# Fitting an antibody to a helix and strand of a nucleotidyltransferase domain

This site mixes greasy side chains with charges and exposed backbone, so a binder must cover the former while giving polar partners to the rest. It belongs to a polymerase beta nucleotidyltransferase domain-containing protein from Ignavibacteria. Every effect reported rests on a predicted interface: structures and outcomes alike are computed, not measured.

Target: MKDERLNNIVKILIDKLHPKKLILFGSRGKEVASFNSDYDIAVDTNQISIREKRELKEKIDEIIGLHKFDLVFLKEVEKGFADLIQKTGKVIYER

Starting antibody Fv: VH: EVQLQQSGAELVKPGASVKLSCTSSGFDYDLAYMQWVKQRPEEGLEWIGRIFYYTGDTKYDPKFQGKATITVDTSSNTAYLQLNSLTSEDTALYYCTRQDILETYTLDYWGQGTLVTVSA VL: DIQMTQSPASLSASVGETVTITCRASGNIGYRLSWFQQKQGKSPQLLVYSTDNLEDGVPSRFSGSGSGTQYSLKINSLQPEDFGTYYCQHNYGTLLTFGGGTKLEIK

Computed backbone of the complex, before any changes:
């Protein structure tokens, strides 16, 4: 079954961030259940400003309604967490 | 039900170019990769490259750089494989296979293959 | 840069036998390995994805296993329709690498 919200989120991320890679992680990125966030996406992209990140999250919040969204910038988190996401997540886009 | 329909067999001369097509039906979704795969007679499967429908981004196996060009026409949901400067080494069956990134992440759907024969 | 070495290149077996086909990766591929069956004159068909998940409609006599660099496809109780060529395929991201194939001939 196609997830229309996820489809729209992915297009926004591609259009706004022009990323090298998008990774779906958490419950939607694994075959096994249970993470607190409904949409967990990691992005491999060049640095953007804090203002740009806030504007992007506001736009995505308009789409997701009551669902939760977590956006992780791989270049900005601890290496161990970035490595875990890349090891266990599902690559959903790669330039 | 998803279907990939490939264009018909081609008989071409050495040095010519050919453009093969692969049309998706049963999809209304553009977050997908179209992969192209070569199989010479009695040989295995060789990855050529792929294109992402939404952005047009391509990647190729280095072996096919300059030989192959992959394009897409999103209005007709059709991907193309162009092969240049054909030689007898290009005689093969060419498959398209679609990878939907939000559903299964696997190569579930394959075209029927297009035979290209390069003959003097 | 991952290379896949598949063995054996060909295999003859009788109906009812159990066979195992192996695929070795040149580096750790993290369970991202699929198995395909190709019958003469037909497109490849997905059998197993992510090491051990059967595609819908595939008989339970097929099973996949492995980890790290070593992976196997096992076919229990061979049937006449299992004749064909089997390929392993590394599906890390959008870059594909195929093994050399194993021709399975049924006696």
């Amino acid at each position: 079954m196609k997830d229309e919200r996820l489809n729209n989120i992915v297009k926004i991320l591609i259009d706004k961030l022009h990323p090298k890679k998008l990774i779906l992680f958490g419950s939607r990125g694994k075959e096994v259940a249970s993470f607190n966030s409904d949409y967990d996406i990691a992005v491999d992209t060049n640095q953007i400003s804090i203002r740009e990140k806030r504007e992007l999250k506001e736009k995505i919040d308009e789409i997701i309604g009551l669902h939760k969204f977590d956006l992780v910038f791989l270049k900005e988190v601890e290496k161990g967490f970035a490595d875990l996401i890349q090891k266990t997540g599902k690559v959903i886009y790669e330039r | 039900e998803v279907q990939l329909q490939q264009s018909g067999a081609e008989l071409v001369k050495p040095g010519a170019s050919v453009k093969l097509s692969c049309t998706s039906s049963g999809f209304d979704y553009d977050l997908a990769y179209m992969q192209w795969v070569k199989q010479r007679p009695e040989e295995g499967l060789e990855w050529i490259g792929r294109i992402f429908y939404y952005t047009g981004d391509t990647k190729y196996d280095p072996k096919f750089q300059g030989k192959a060009t992959i394009t897409v026409d999103t209005s007709s949901n059709t991907a193309y494989l162009q092969l240049n400067s054909l030689t007898s080494e290009d005689t093969a069956l060419y498959y398209c296979t679609r990878q939907d990134i939000l559903e299964t992440y696997t190569l579930d759907y394959w075209g029927q293959g297009t035979l290209v024969t390069v003959s003097a | 840069d991952i290379q896949m070495t598949q063995s054996p290149a060909s295999l003859s077996a009788s109906v009812g036998e159990t066979v195992t086909i192996t695929c070795r990766a040149s580096g750790n591929i993290g369970y991202r390995l699929s198995w395909f069956q190709q019958k003469q004159g037909k497109s490849p068909q997905l059998l197993v994805y992510s090491t051990d998940n059967l595609e819908d409609g595939v008989p339970s006599r097929f099973s996949g296993s492995g980890s790290g660099t070593q992976y196997s496809l096992k076919i229990n109780s061979l049937q006449p329709e299992d004749f064909g060529t089997y390929y392993c395929q590394h599906n890390y991201g959008t870059l594909l690498t195929f093994g050399g194939g194993t021709k399975l001939e049924i006696k």

The site includes a helix (target Leu6 to Asp15) and a strand (target Lys90 to Glu94). Numbering runs sequentially along each chain, VH and VL separately. Each round modifies the parent sequence, meaning the best design so far.

## Round 1: VH phenylalanine in place of Leu31, asparagine of Tyr33, tryptophan of Tyr54 and Thr104

VH Leu31 packs against target Asn7, Val10 and Lys11, while VH Tyr54 covers target Lys11 and Ile14 and hydrogen-bonds to Asp15. VH Tyr33 bonds to target Glu94's backbone, and VH Thr104 grazes target Lys90.

These swaps may make the antibody much less potent in predicted binding. No reliable pose emerges; the larger rings might crowd the helix.

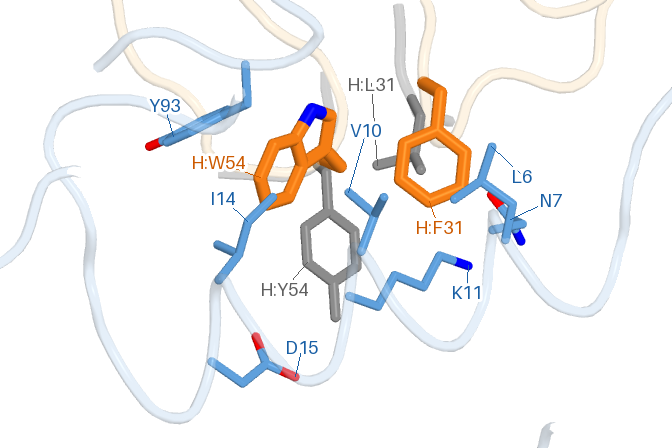
VH Phe31 and Trp54 overlaid on the parent pose near target Val10, Lys11 and Asp15, with old side chains gray, new ones orange and target residues blue. Only one of the repeated predictions is pictured each time, with dashes for its possible hydrogen bonds; only those that persist from model to model count as bonds in the text.

## Round 2: tryptophan in place of VH Tyr54, asparagine of VL Ser50

VH Tyr54 offers the helix a ring and a hydroxyl; VL Ser50 has no steady contact.

The predicted change in binding is a decrease. The pose is uncertain, but losing the hydroxyl near target Asp15 could contribute.

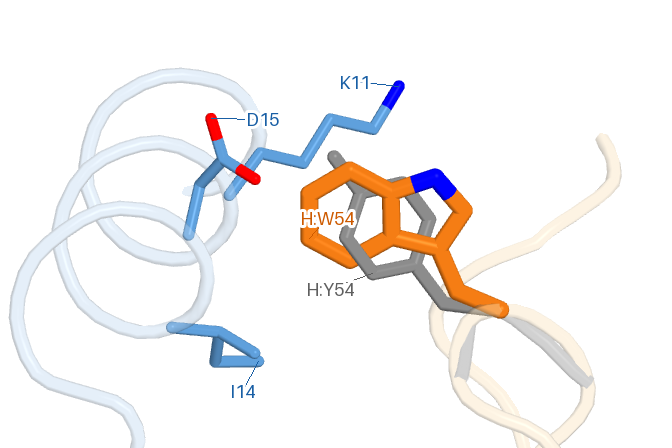
Tryptophan in place of VH Tyr54, beside target Lys11, Ile14 and Asp15.

## Round 3: VH asparagine in place of Asp30 and Tyr105, tyrosine of Leu31, valine of Tyr54

VH Asp30 forms a salt bridge with target Lys11, which VH Leu31 and Tyr54 also touch. VH Tyr105 rests against target Lys90.

The combination appears to impair modelled binding severely. Placement is unreliable, perhaps because three partners of target Lys11 change together.

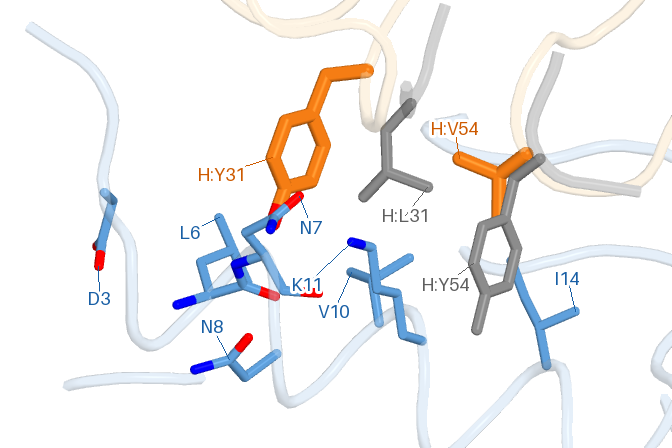
VH Tyr31 and Val54 overlaid on the parent pose near target Asn7, Lys11 and Ile14.

## Round 4: VH phenylalanine in place of Leu31, isoleucine of Tyr33, glycine of Tyr54, leucine of Ile101

VH Leu31 and Tyr54 contact the helix; VH Tyr33 and Ile101 meet target Glu94 and Ile92, respectively.

Predicted affinity declines steeply, with no dependable pose. Removing both tyrosines plausibly costs hydrogen bonds to helix and strand.

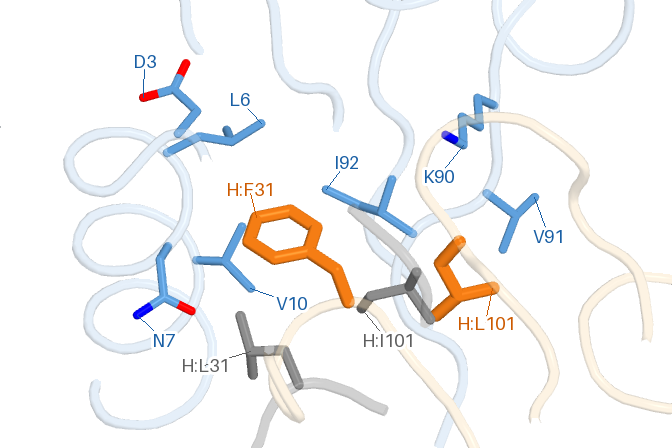
VH Phe31 and Leu101 overlaid on the parent pose near target Val10 and Ile92.

## Round 5: aspartate in place of VH Leu31, arginine of VL Gly93

VH Leu31 lies against target Val10 and its neighbours; VL Gly93 brushes target Glu94.

Judged against the parent sequence, the pair confers greatly diminished predicted binding. The pose is unresolved, though burying a charge against valine would probably be costly.

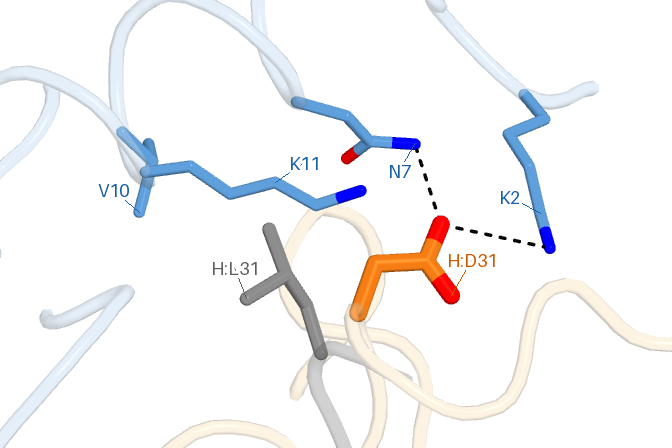
Aspartate in place of VH Leu31, near target Asn7, Val10 and Lys11.

## Round 6: asparagine in place of VH Tyr105

This CDR-H3 tyrosine leans on target Lys90.

The variant is predicted to bind more strongly and becomes the parent sequence. VH Asn105 hydrogen-bonds to target Val91's backbone, suggesting that a compact amide suits the exposed strand. Round 3 included this swap too, so companions can mask a benefit.

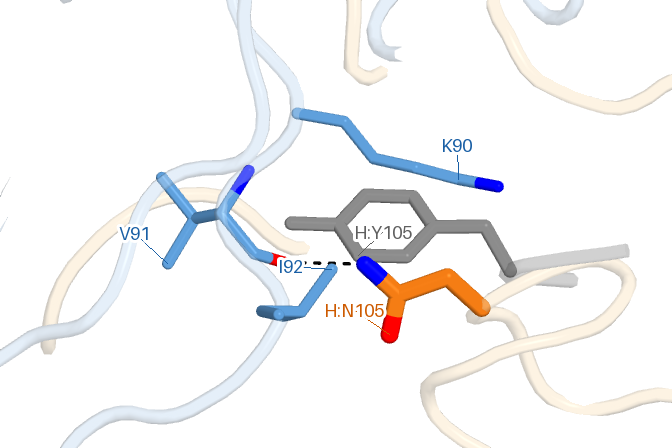
Asparagine in place of VH Tyr105, beside target Lys90, Val91 and Ile92.

## Round 7: VH histidine in place of Tyr33, tryptophan of Tyr54, methionine of Ile101, glutamine of Asn105

VH Tyr33, Ile101 and Asn105 hold the strand, and VH Tyr54 bonds to target Asp15.

The swaps may lower predicted binding potency. VH His33 and Gln105 preserve the backbone bonds, and VH Met101 adds contact with target Val91. However, VH Trp54 loses target Asp15 and VH Leu102 leaves target Leu6 and Asn7, so a loosened helix grip may be responsible.

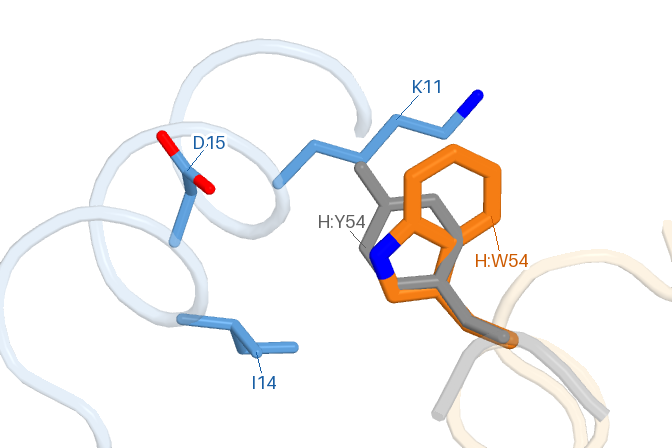
Tryptophan in place of VH Tyr54, near target Lys11, Ile14 and Asp15.

## Round 8: serine in place of VH Tyr29, asparagine of VL Gly30

VH Tyr29 packs against target Lys2; VL Gly30 skims target Lys87.

The computed change in binding is an increase, and both swaps carry forward. VH Ser29 hydrogen-bonds to target Asn7, and VL Asn30 to target Gln86's backbone. Either might account for the gain, which comes despite VH Asn105 losing its bond.

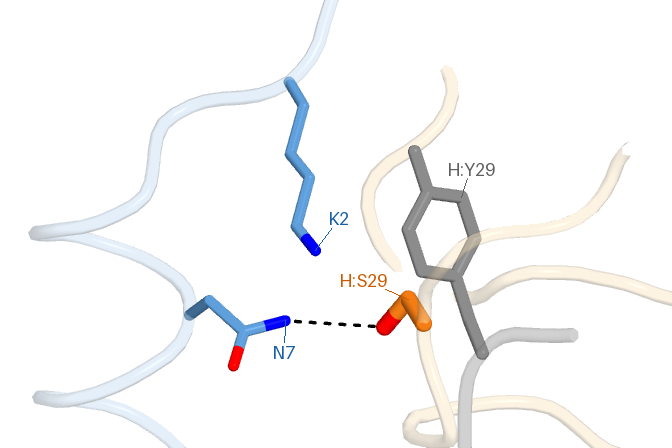
Serine in place of VH Tyr29, near target Lys2 and Asn7.

## Round 9: VH tyrosine in place of Ser29 and Asn105, lysine of Ala32 and Thr104

VH Ser29 bonds to target Asn7, and VH Thr104 grazes target Lys90. VH Ala32 and Asn105 lack steady contacts.

This set appears to damage predicted binding badly. VH Tyr29 loses the bond, and neither lysine finds a steady target partner. VH Tyr105 bonds to target Val91's backbone, so that bond alone probably cannot explain asparagine's earlier advantage.

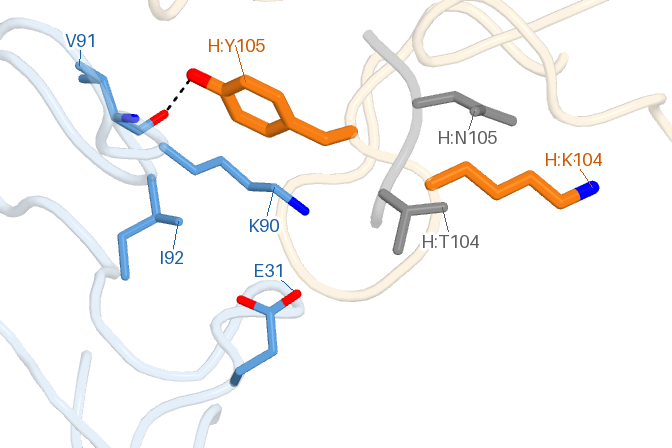
VH Tyr105 and Lys104, with target Lys90, Val91 and Ile92.

## Round 10: VH arginine in place of Lys59, phenylalanine of Ile101, tryptophan of Leu102; lysine of VL Gly93

VH Ile101 packs against target Ile92, and VH Leu102 against target Leu6 and Asn7. VH Lys59 and VL Gly93 brush target Arg95 and Glu94, respectively.

Expected affinity falls far below that of the parent sequence. No trustworthy pose results; two aromatics may overfill the space between helix and strand.

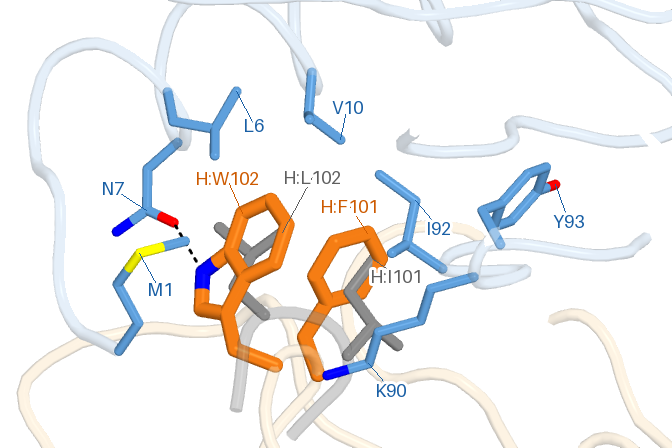
VH Phe101 and Trp102, near target Leu6, Val10 and Ile92.

## Round 11: alanine in place of VH Thr55

This CDR-H2 threonine lightly touches target Ile14.

Judged against the parent sequence, alanine confers weaker predicted binding. It grazes target Ile14 and Tyr93, while VH Asp57 gains a bond to the latter. These contacts leave the loss unexplained.

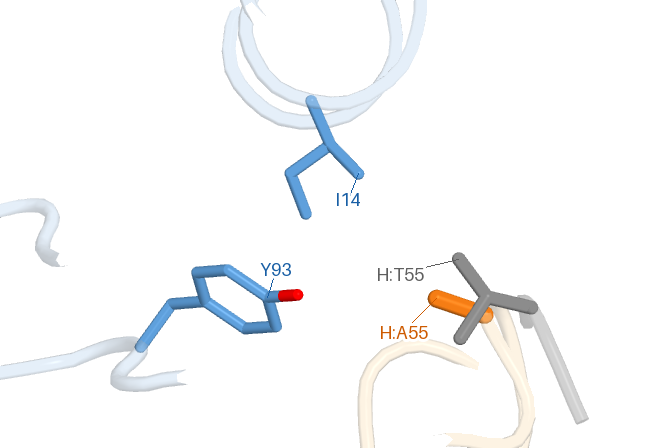
Alanine in place of VH Thr55, near target Ile14 and Tyr93.

## Round 12: methionine in place of VH Leu31

The leucine spans target Asn7, Val10 and Lys11.

The variant is predicted to bind less strongly, despite new hydrogen bonds elsewhere. VH Met31 keeps target Val10 and Lys11 but loses Asn7. Leucine's compact, branched shape probably fits better than a flexible chain.

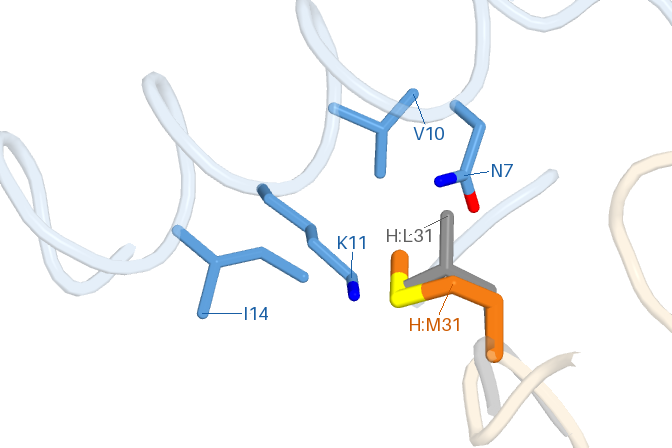
Methionine in place of VH Leu31, beside target Asn7, Val10 and Lys11.

## Round 13: VH tryptophan in place of Tyr54, valine of Ile101, histidine of Leu102, glutamine of Glu103

VH Tyr54 and Leu102 contact the helix, VH Ile101 meets target Ile92, and VH Glu103 skims target Met1 and Lys90.

These swaps may leave predicted binding far less potent. The pose is doubtful; smaller or more polar residues might cover the greasy surface poorly.

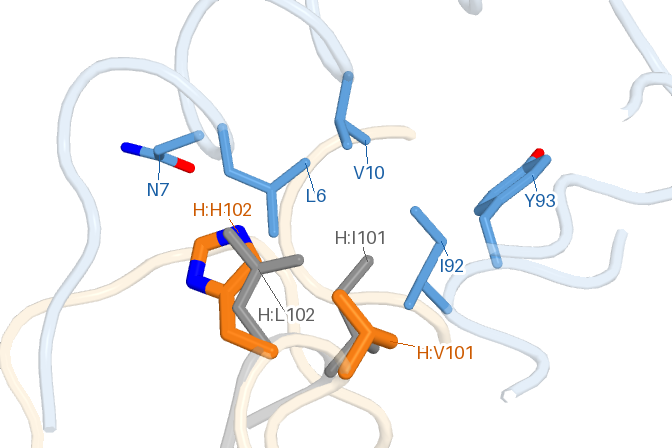
VH Val101 and His102, near target Leu6, Val10 and Ile92.

## Round 14: VH leucine in place of Ile101, aspartate of Glu103

VH Ile101 rests on target Ile92, while VH Glu103 makes only glancing contacts.

The modelled change in binding is a decrease. Yet VH Leu101 reaches target Ile92 and Tyr93, and VH Asp103 forms a salt bridge with target Lys2. The added contacts do not explain this result.

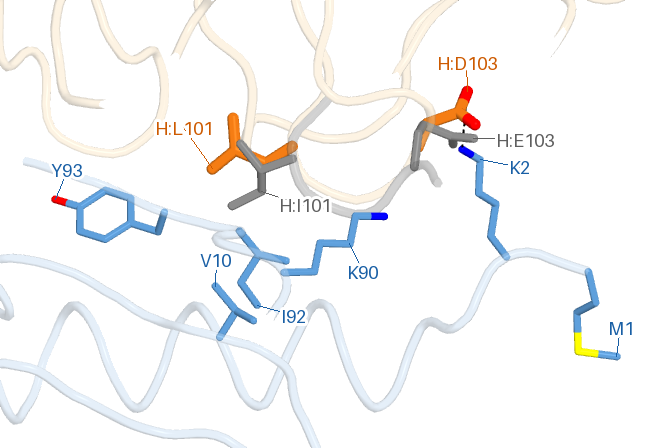
VH Leu101 and Asp103, with target Lys2, Ile92 and Tyr93.

## Round 15: VH glutamate in place of Asp28 and Asp30, lysine of Leu31, phenylalanine of Tyr33

These CDR-H1 residues engage target Lys2, Lys11, Val10 and the Glu94 backbone, respectively.

The combination appears to weaken predicted binding greatly. No convincing pose forms, but VH Lys31 could repel target Lys11, and phenylalanine lacks tyrosine's hydrogen-bonding hydroxyl.

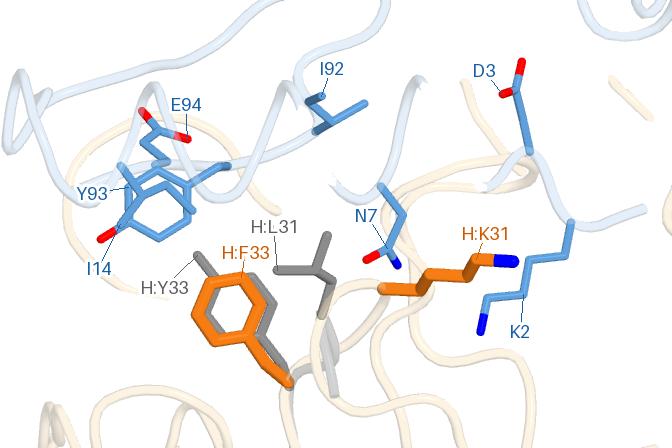
VH Lys31 and Phe33 overlaid on the parent pose near target Asn7, Tyr93 and Glu94.

## Round 16: VH valine in place of Tyr53, glutamate of Asp57, arginine of Thr104; serine of VL Tyr31

VH Asp57 and Thr104 graze target Tyr93 and Lys90, respectively. Neither antibody tyrosine has a steady contact.

Predicted affinity improves, and all four swaps carry forward. VH Glu57 hydrogen-bonds to target Tyr93, and VH Asn105 regains target Val91. Glutamate's longer reach may help, but the other three swaps could act indirectly despite lacking steady contacts.

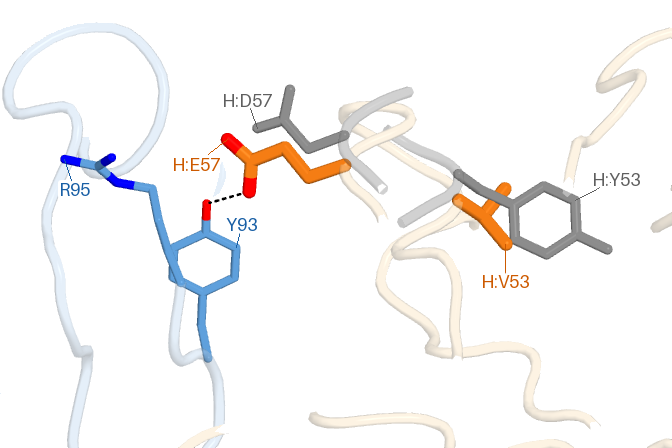
VH Glu57 and Val53, with target Tyr93 and Arg95.

## Round 17: VH isoleucine in place of Arg50, tyrosine of Phe52 and Glu57; leucine of VL Arg32

VH Arg50 and VL Arg32 bond to the backbones of target Glu94 and Gln86, respectively. VH Phe52 covers target Ile14 and Tyr93, and VH Glu57 bonds to the latter.

Judged against the parent sequence, this set confers much poorer predicted binding. Placement is uncertain, possibly because aliphatic side chains cannot replace the arginines' hydrogen bonds.

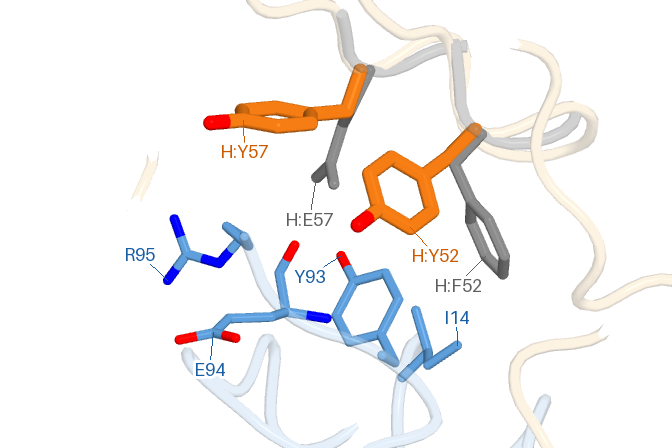
VH Tyr52 and Tyr57 overlaid on the parent pose near target Ile14 and Tyr93.

## What this target wants

The best design combines the swaps from rounds 6, 8 and 16. It is predicted to bind far better than the starting antibody, with a confidently modelled interface.

Final sequence: VH: EVQLQQSGAELVKPGASVKLSCTSSGFDSDLAYMQWVKQRPEEGLEWIGRIFVYTGETKYDPKFQGKATITVDTSSNTAYLQLNSLTSEDTALYYCTRQDILERNTLDYWGQGTLVTVSA VL: DIQMTQSPASLSASVGETVTITCRASGNINSRLSWFQQKQGKSPQLLVYSTDNLEDGVPSRFSGSGSGTQYSLKINSLQPEDFGTYYCQHNYGTLLTFGGGTKLEIK

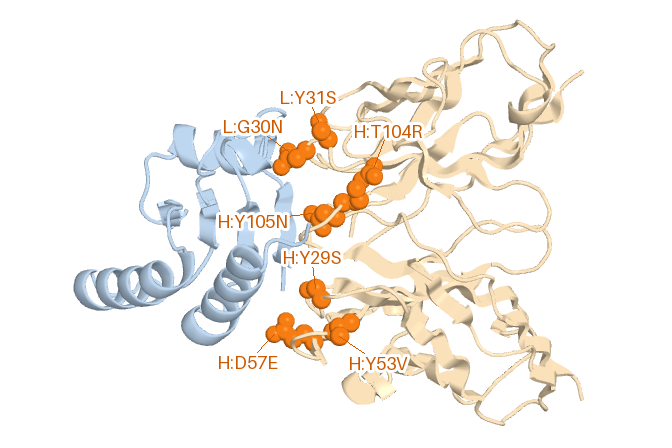
The final complex, with the target pale blue, the antibody pale orange and side chains changed from the start as orange spheres.

The predictions favor a nonpolar centre: branched VH Leu31 and Leu102 against the helix, VH Ile101 on target Ile92, and aromatic VH Phe52 across target Ile14 and Tyr93.

Around it, they favor matched polar partners. On the helix, VH Ser29 meets target Asn7, acidic VH Asp30 meets target Lys11, and VH Tyr54 meets target Asp15. VH Glu57 bonds to target Tyr93, while VH Tyr33, Arg50 and Asn105 and VL Arg32 bond to target backbone.

They disfavor replacing VH Leu31 or Tyr54, enlarging the CDR-H3 tip, and removing backbone-bonding groups. Only the preferences for VH Leu31, Thr55 and Asn105 come from single swaps; the rest are inferred from contacts and grouped changes.